Engineer: The target is the AbiEi antitoxin C-terminal domain-containing protein from Duffyella gerundensis: MSIQQQVARQVAATPPGKIIVSRDFPAWKSAPNGLSKALSRLVASGELARFAKGQFYRPKTGMFGQQQPTDSEKLRPLLFENGKRTGYITGLRLFNILGLTTQLSRTIEISRNSTKQNKKIGALEIIIIPSRAPVTDINIPYLEILDVVRALSRIPDTSLETTIARLRSLLKKNNAIEKETLINLALTYYPPATRYRLAHIISPLAPELEKRLRASLNPTSRFRIV

The starting nanobody, numbered sequentially, is: QVQLVESGGGLVQAGDSLRLSCAASGRTFSIFNMGWFRQAPGKERERVASISWDGEITDYADSVKGRFTISRDNAKRTLYLQMNTLKPEDTAVYYCAAGLFNLFGYWGQGTQVTVSS

The two are predicted to dock like this:
């Protein structure tokens, strides 16, 4: 089977709208020039479309023509390396996704296992922030919650009391979210003010975990929920 | 941050059955409440069915009760919608959705279901 045929087969098997990079193909290492030519031919035939330099997608022909990648797919190269999770969306966009605010921003914060960077992807302005904790698929839901707690007083179009009540309801009702794991990540990676706020949130749910959080704080420090 | 991909849509005749699947990426599928939504041309998106993170609570739109069944397999990280006795009115793009709170914030790209008479 030729490189052209192998690449075309893999492209046809890829879901429409998913971002494809050259490293996604076995021929990346063995025949990079042949791969580049194969991808260019698929673009010329319309079986593939260019999204950005080195990034492609298979167009989905719908009722109203071809569809472009979603914002989530545009960000995928920043969230994964070689199929492995390395980043997650945080900040205002995360709070909107979680239903804590109705506000959106063209600026998207990504917390990543990397140094700080600024980038643009189309109209999206991207701020990449070094993650406080290692970013893994297992950690992400906990890091999302802790990022909410860290930003508690800064979430627009909601109140502090409403956000606390929603966090308490989530942690009370959803036993798949392990409170001890949440607390351990906060103790290891998050600042004292966040740990103080988390202690307040968790106090009616798990007094022993509240005690562990409070014990980690400097007794002479003054903290506020806000 | 769960990524969702729907499959199983297609063209069928009235009275037929279809089973939609939604594959979730990542290892945290089991913490999410899940749902199926649909949008017909010219109409607003509507909830079809929902299921809690543990699978214990399900809810259905009145128009699909008794015909559709939502289920989940947390080990396979997959959400299902079994659609029996399909009607032309069921024609829509069907979306898989996930959420931690009362709202669904993570969405798939959708799969088309077309039911001809």
């Amino acid at each position: 089977m030729s490189i052209q045929q192998q690449v075309a087969r893999q492209v046809a098997a890829t879901p429409p709208g998913k971002i494809i990079v050259s490293r996604d193909f076995p021929a990346w290492k063995s025949a990079p020039n042949g791969l580049s030519k194969a991808l260019s031919r698929l673009v010329a035939s319309g079986e593939l479309a260019r999204f950005a330099k080195g990034q492609f997608y298979r167009p989905k022909t719908g009722m109203f023509g071809q569809q472009q990648p979603t914002d989530s797919e545009k960000l995928r190269p920043l969230l994964f390396e070689n199929g492995k999770r390395t980043g997650y969306i945080t900040g205002l966009r995360l709070f909107n996704i979680l239903g804590l605010t109705t506000q959106l921003s063209r600026t998207i914060e990504i917390s990543r296992n990397s140094t700080k960077q600024n980038k643009k992807i189309g109209a999206l302005e991207i701020i990449i922030i070094p993650s406080r904790a290692p970013v893994t698929d297992i950690n992400i839901p906990y890091l999302e919650i802790l990022d909410v707690v860290r930003a508690l007083s800064r979430i627009p179009d909601t109140s502090l009391e409403t956000t606390i009540a929603r966090l308490r309801s989530l942690l009370k009702k959803n036993n798949a979210i392990e409170k001890e794991t949440l607390i351990n990540l906060a103790l290891t990676y998050y600042p004292p003010a966040t740990r103080y706020r988390l202690a307040h949130i968790i106090s009616p749910l798990a007094p022993e975990l509240e005690k562990r959080l409070r014990a980690s704080l400097n007794p002479t420090s003054r903290f506020r929920i806000v | 941050q769960v990524q969702l991909v729907e499959s199983g849509g297609g063209l069928v005749q009235a009275g037929d059955s279809l089973r939609l699947s939604c594959a979730a990426s990542g290892r945290t599928f089991s913490i999410f409440n899940m749902g199926w939504f649909r949008q017909a041309p010219g109409k607003e998106r509507e909830r079809v069915a929902s299921i809690s993170w543990d699978g214990e609570i399900t809810d259905y739109a009145d128009s699909v009760k008794g015909r559709f069944t939502i289920s989940r397999d947390n080990a396979k990280r997959t959400l299902y919608l079994q659609m029996n006795t399909l009607k032309p009115e069921d024609t829509a793009v069907y979306y898989c959705a996930a959420g931690l709170f009362n709202l669904f914030g993570y969405w798939g790209q959708g799969t088309q279901v077309t039911v001809s008479s």

Analyst: Every structure and binding effect discussed here is computed, not measured.

Engineer: What do G26K and F101D do to the nanobody?

Analyst: They are predicted to impair binding severely, leaving no reliable pose. In CDR3, F101 rests against the target's L98, R166, L167 and L170, while G26 in CDR1 only grazes its D137. Aspartate probably suits that leucine-rich patch poorly, though the lysine may contribute too.

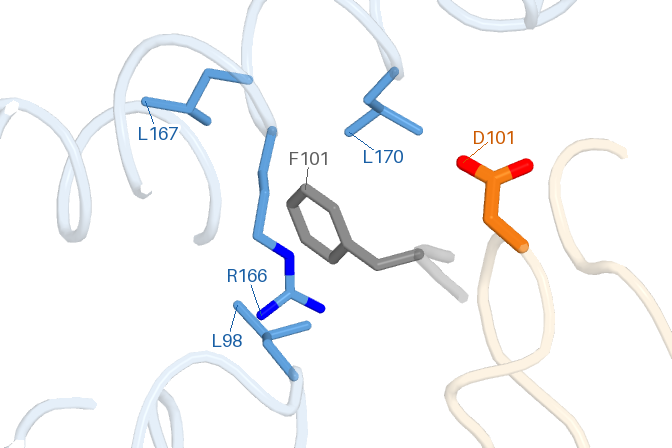
F101D overlaid on the earlier pose near L98, R166, L167 and L170, with the old side chain gray, the new orange and target residues blue. In every panel, a dashed line is a polar contact in that particular model; some don't hold up in repeat predictions, and the text doesn't count them.

Engineer: How about E56D, N102G and G105A?

Analyst: This variant is a far poorer predicted binder, with no dependable placement. E56 in CDR2 has no lasting contact, and CDR3's N102 and G105 merely brush the target's R166 and I97. Such faint contacts don't explain the loss.

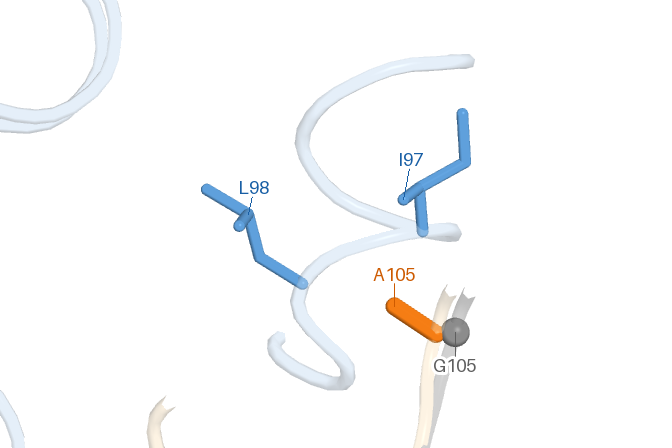
G105A overlaid on the earlier pose beside target I97 and L98.

Engineer: And I31T, F101Y and G105S?

Analyst: Predicted binding is much weaker, and the pose is unresolved. I31 in CDR1 nestles against the target's P141, A176 and I177, its backbone hydrogen-bonding to N174. Each change adds a hydroxyl, which may be costly where I31 and F101 meet nonpolar surfaces.

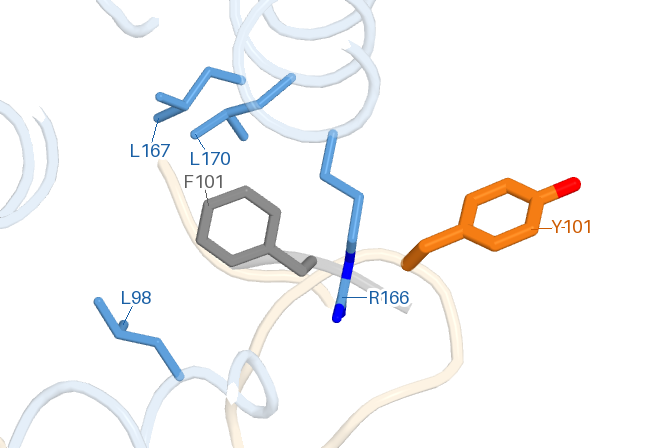
F101Y overlaid on the earlier pose among target L98, R166, L167 and L170.

Engineer: What if I31F accompanies G105A?

Analyst: The pair is predicted to destabilize the complex greatly, with no trustworthy pose. Phenylalanine keeps position 31 hydrophobic but may be too bulky beside the target's P141 and I177. Alternatively, the loop may need glycine's flexibility at 105.

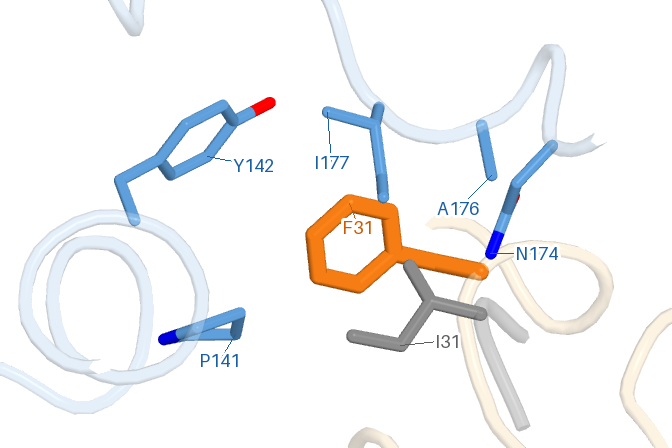
I31F near target P141, N174, A176 and I177.

Engineer: What about G26Y and T28K?

Analyst: That variant is predicted to bind far more weakly and finds no clear position. T28 in CDR1 lies against the target's I138 and P141. A long, charged lysine might fit badly there, or tyrosine might distort the loop at 26.

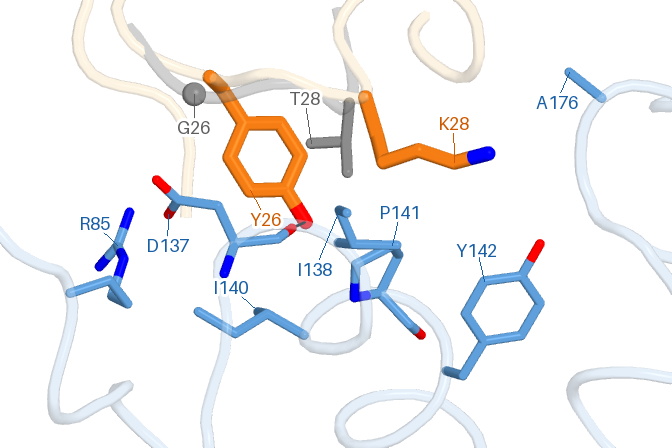
T28K and G26Y near target D137, I138 and P141.

Engineer: Take F101W, G105N and Y106V.

Analyst: They make a much poorer predicted binder, again without a credible pose. Y106 in CDR3 contacts the target's I97 and hydrogen-bonds to E144, a bond valine's side chain cannot make. Tryptophan could also crowd the leucines around 101, but the effects can't be separated.

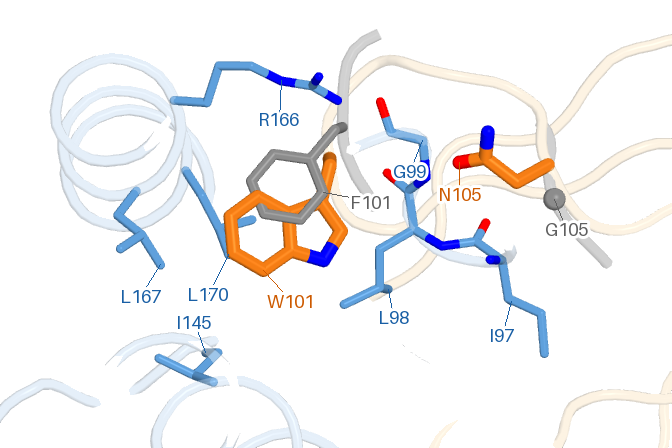
F101W and G105N near target I97, L98, L167 and L170.

Engineer: How do T28N and F32Y fare?

Analyst: They are predicted to improve binding, so this variant becomes the incumbent. N28 gives up threonine's contact with the target's I138, keeps P141 and hydrogen-bonds to the backbone of D137, as an amide is well suited to do. Nearby, Y32 skims the target's E144, where phenylalanine had no steady partner. The nanobody's Q1 also gains packing and a backbone hydrogen bond with E144. Either change could be responsible.

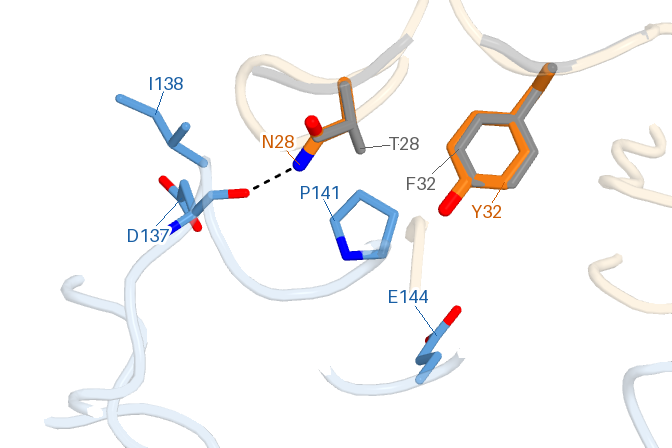
T28N and F32Y near target D137, P141 and E144, with the old binder overlaid on the new pose.

Engineer: From there, S30G, L103F and Y106D?

Analyst: The variant is predicted to bind more tightly and takes over as incumbent. In CDR3, L103 met only the target's G99, whereas F103 spreads across I97, L98 and G99. That broader hydrophobic cover plausibly helps. D106 loses tyrosine's hydrogen bond to the target's E144 and hardly reaches I97, so that bond appears dispensable here. Position 30 in CDR1 still just brushes the target's A176, and the nanobody's R27 gains a backbone hydrogen bond to D137.

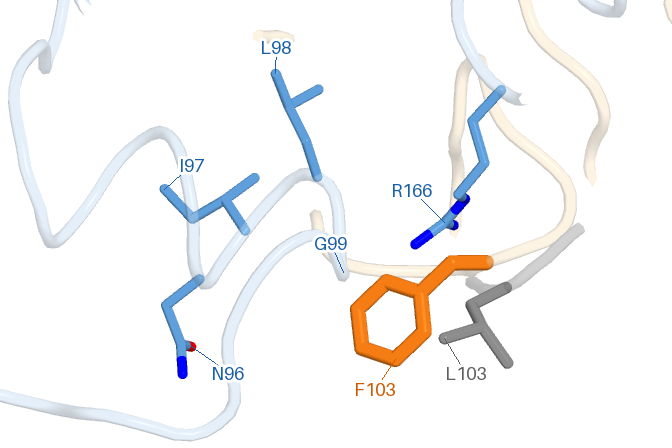
L103F beside target I97, L98 and G99.

Engineer: What happens with G26V, N28F and F103L?

Analyst: Predicted binding falls sharply below the incumbent's, and no pose is convincing. Phenylalanine cannot reproduce N28's side-chain hydrogen bonding near the target's D137, leucine removes the ring covering I97 and L98, and valine may stiffen the loop at 26.

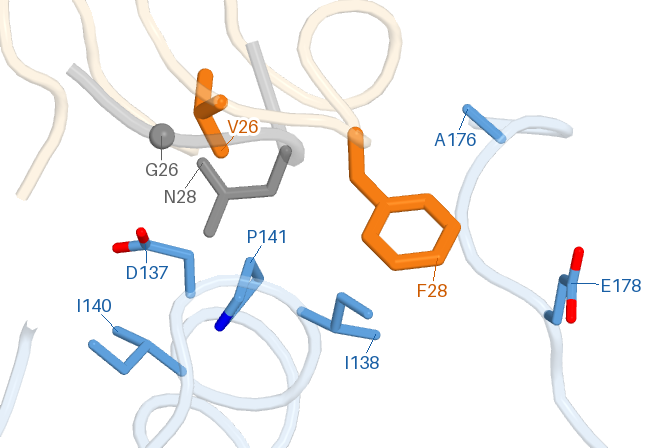
N28F and G26V near target D137, I138 and P141.

Engineer: And I31D, F103L and D106L?

Analyst: These are predicted to impair binding heavily, and the nanobody docks differently. Position 31 leaves the target's P141, A176 and N174 to hydrogen-bond with D71 and S72, despite D71's like charge. L103 now meets a patch including the target's L98, I145 and L170, and L106 leans on I97. A charge at 31 may be incompatible with its former nonpolar site, and the new contacts evidently don't compensate.

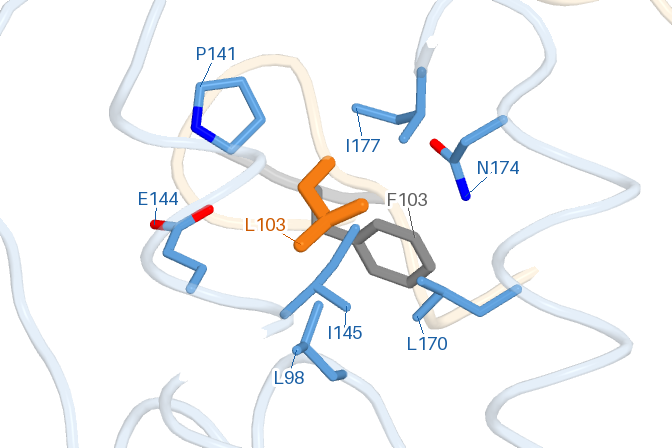
F103L near target L98, I145, L170 and I177, with the old binder overlaid on the new pose.

Engineer: What of G26S, Y32L and G105R?

Analyst: The result is a far poorer predicted binder in a shifted pose. R105 forms a salt bridge with the target's E144 but approaches its positively charged R85. L32 loses tyrosine's light touch on P141 and E144, while S26 still grazes D137. The nanobody's Q1 also loses its hold on the target's Y88 and I89, which may outweigh the salt bridge.

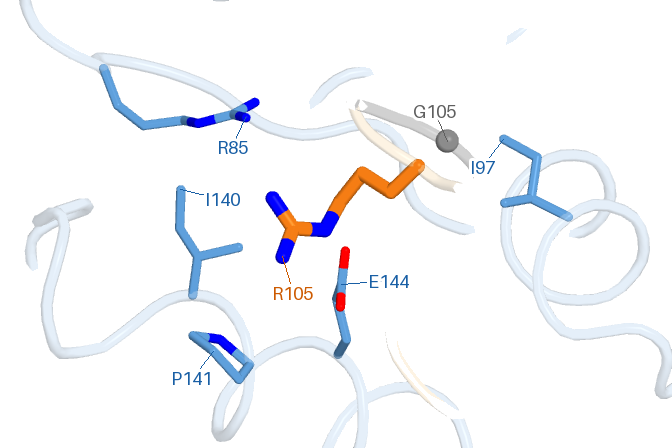
G105R near target R85 and E144, with the old binder overlaid on the new pose.

Engineer: Consider G26F, W53L and F103W.

Analyst: Together they are predicted to destabilize the complex severely, leaving its geometry uncertain. W53 in CDR2 lies along the target's N174, N175 and A176, a stretch leucine would probably cover less well. Extra bulk at 26 or 103 could also interfere.

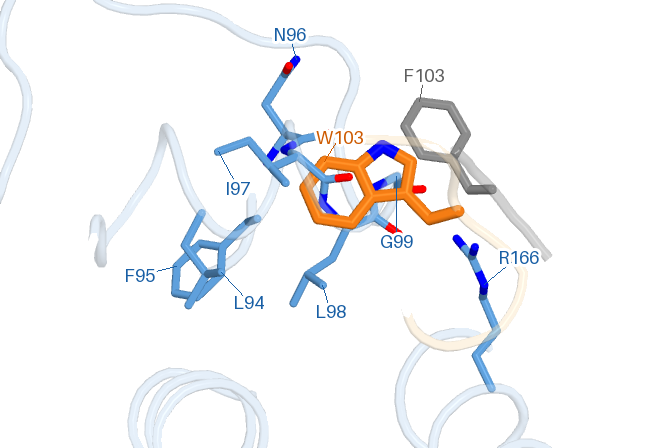
F103W overlaid on the earlier pose near target I97, L98 and G99.

Engineer: What do I31V, M34A and N102G give?

Analyst: A better predicted binder, and the new incumbent. V31 keeps the target's P141 and the backbone bond to N174, exchanging A176 for I177. Position 34 in CDR1 has no steady contact either way, and G102 just reaches the target's R166. The nanobody's R27 and N28 gain packing against D137, and Y32 against P141, so smaller side chains may let CDR1 settle closer. N102G also appeared in a much weaker predicted binder, so its value is unclear.

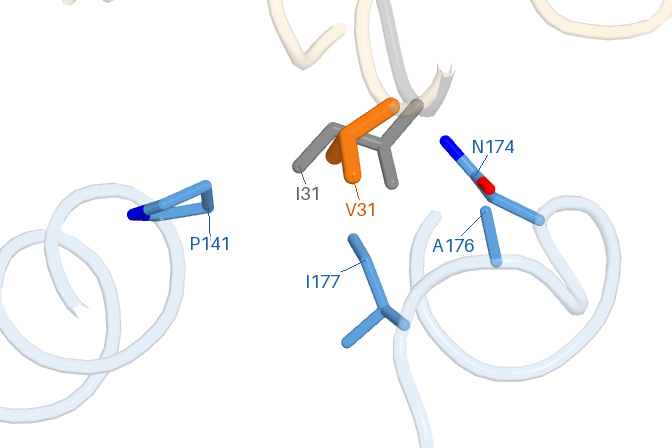
I31V near target P141, N174, A176 and I177.

Engineer: And reverting with N28T and V31I?

Analyst: That is predicted to bind more weakly, so the incumbent stays. T28 regains the target's I138 but loses D137, including the hydrogen bond. I31 adds A176 and F101 gains a backbone bond to R166, yet Y32 loses its packing on P141. This suggests that asparagine and valine, as a pair, seat CDR1 better.

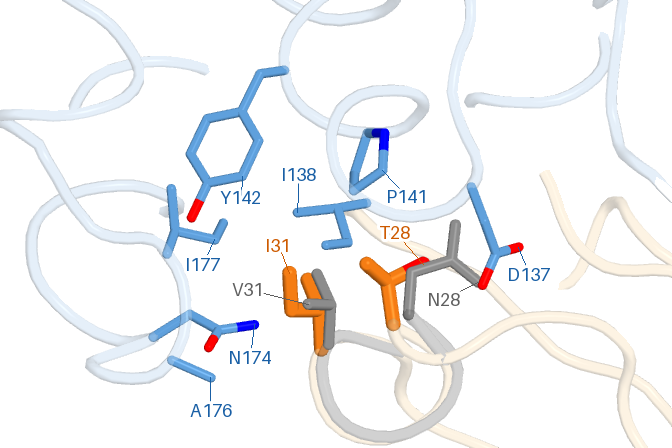
V31I and N28T near target D137, I138, P141 and A176.

Engineer: Which design is best overall?

Analyst: The incumbent carrying T28N, S30G, I31V, F32Y, M34A, N102G, L103F and Y106D. It is a far better predicted binder than the start, with a confidently modelled interface.

Its sequence is: QVQLVESGGGLVQAGDSLRLSCAASGRNFGVYNAGWFRQAPGKERERVASISWDGEITDYADSVKGRFTISRDNAKRTLYLQMNTLKPEDTAVYYCAAGLFGFFGDWGQGTQVTVSS

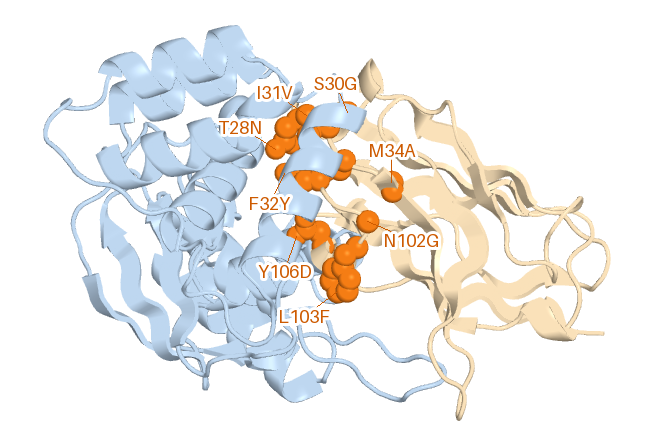
The final complex, with the target pale blue, the binder pale orange and changed side chains as orange spheres.

Engineer: What does this target want from a binder?

Analyst: The predictions favor hydrophobic CDR3 side chains: L100 and F101 against the target's L98 and L170, and F103 across I97 to G99. In CDR1 they favor R27 salt-bridging to the target's D137, N28 bonding to that residue's backbone, and compact, nonpolar V31 with aromatic Y32 against P141. W53 covers the target's N174 to A176. The framework takes part too, with Q1 at the target's R85, Y88, I89 and E144, and Q39, P41 and V93 at its M63 and F64.

The predictions argue against charge at 31 or 101, a long or bulky side chain at 28, and replacing G26, F101 or G105. Every variant doing so is a much poorer predicted binder, but each carries several changes, so these cautions remain inferences.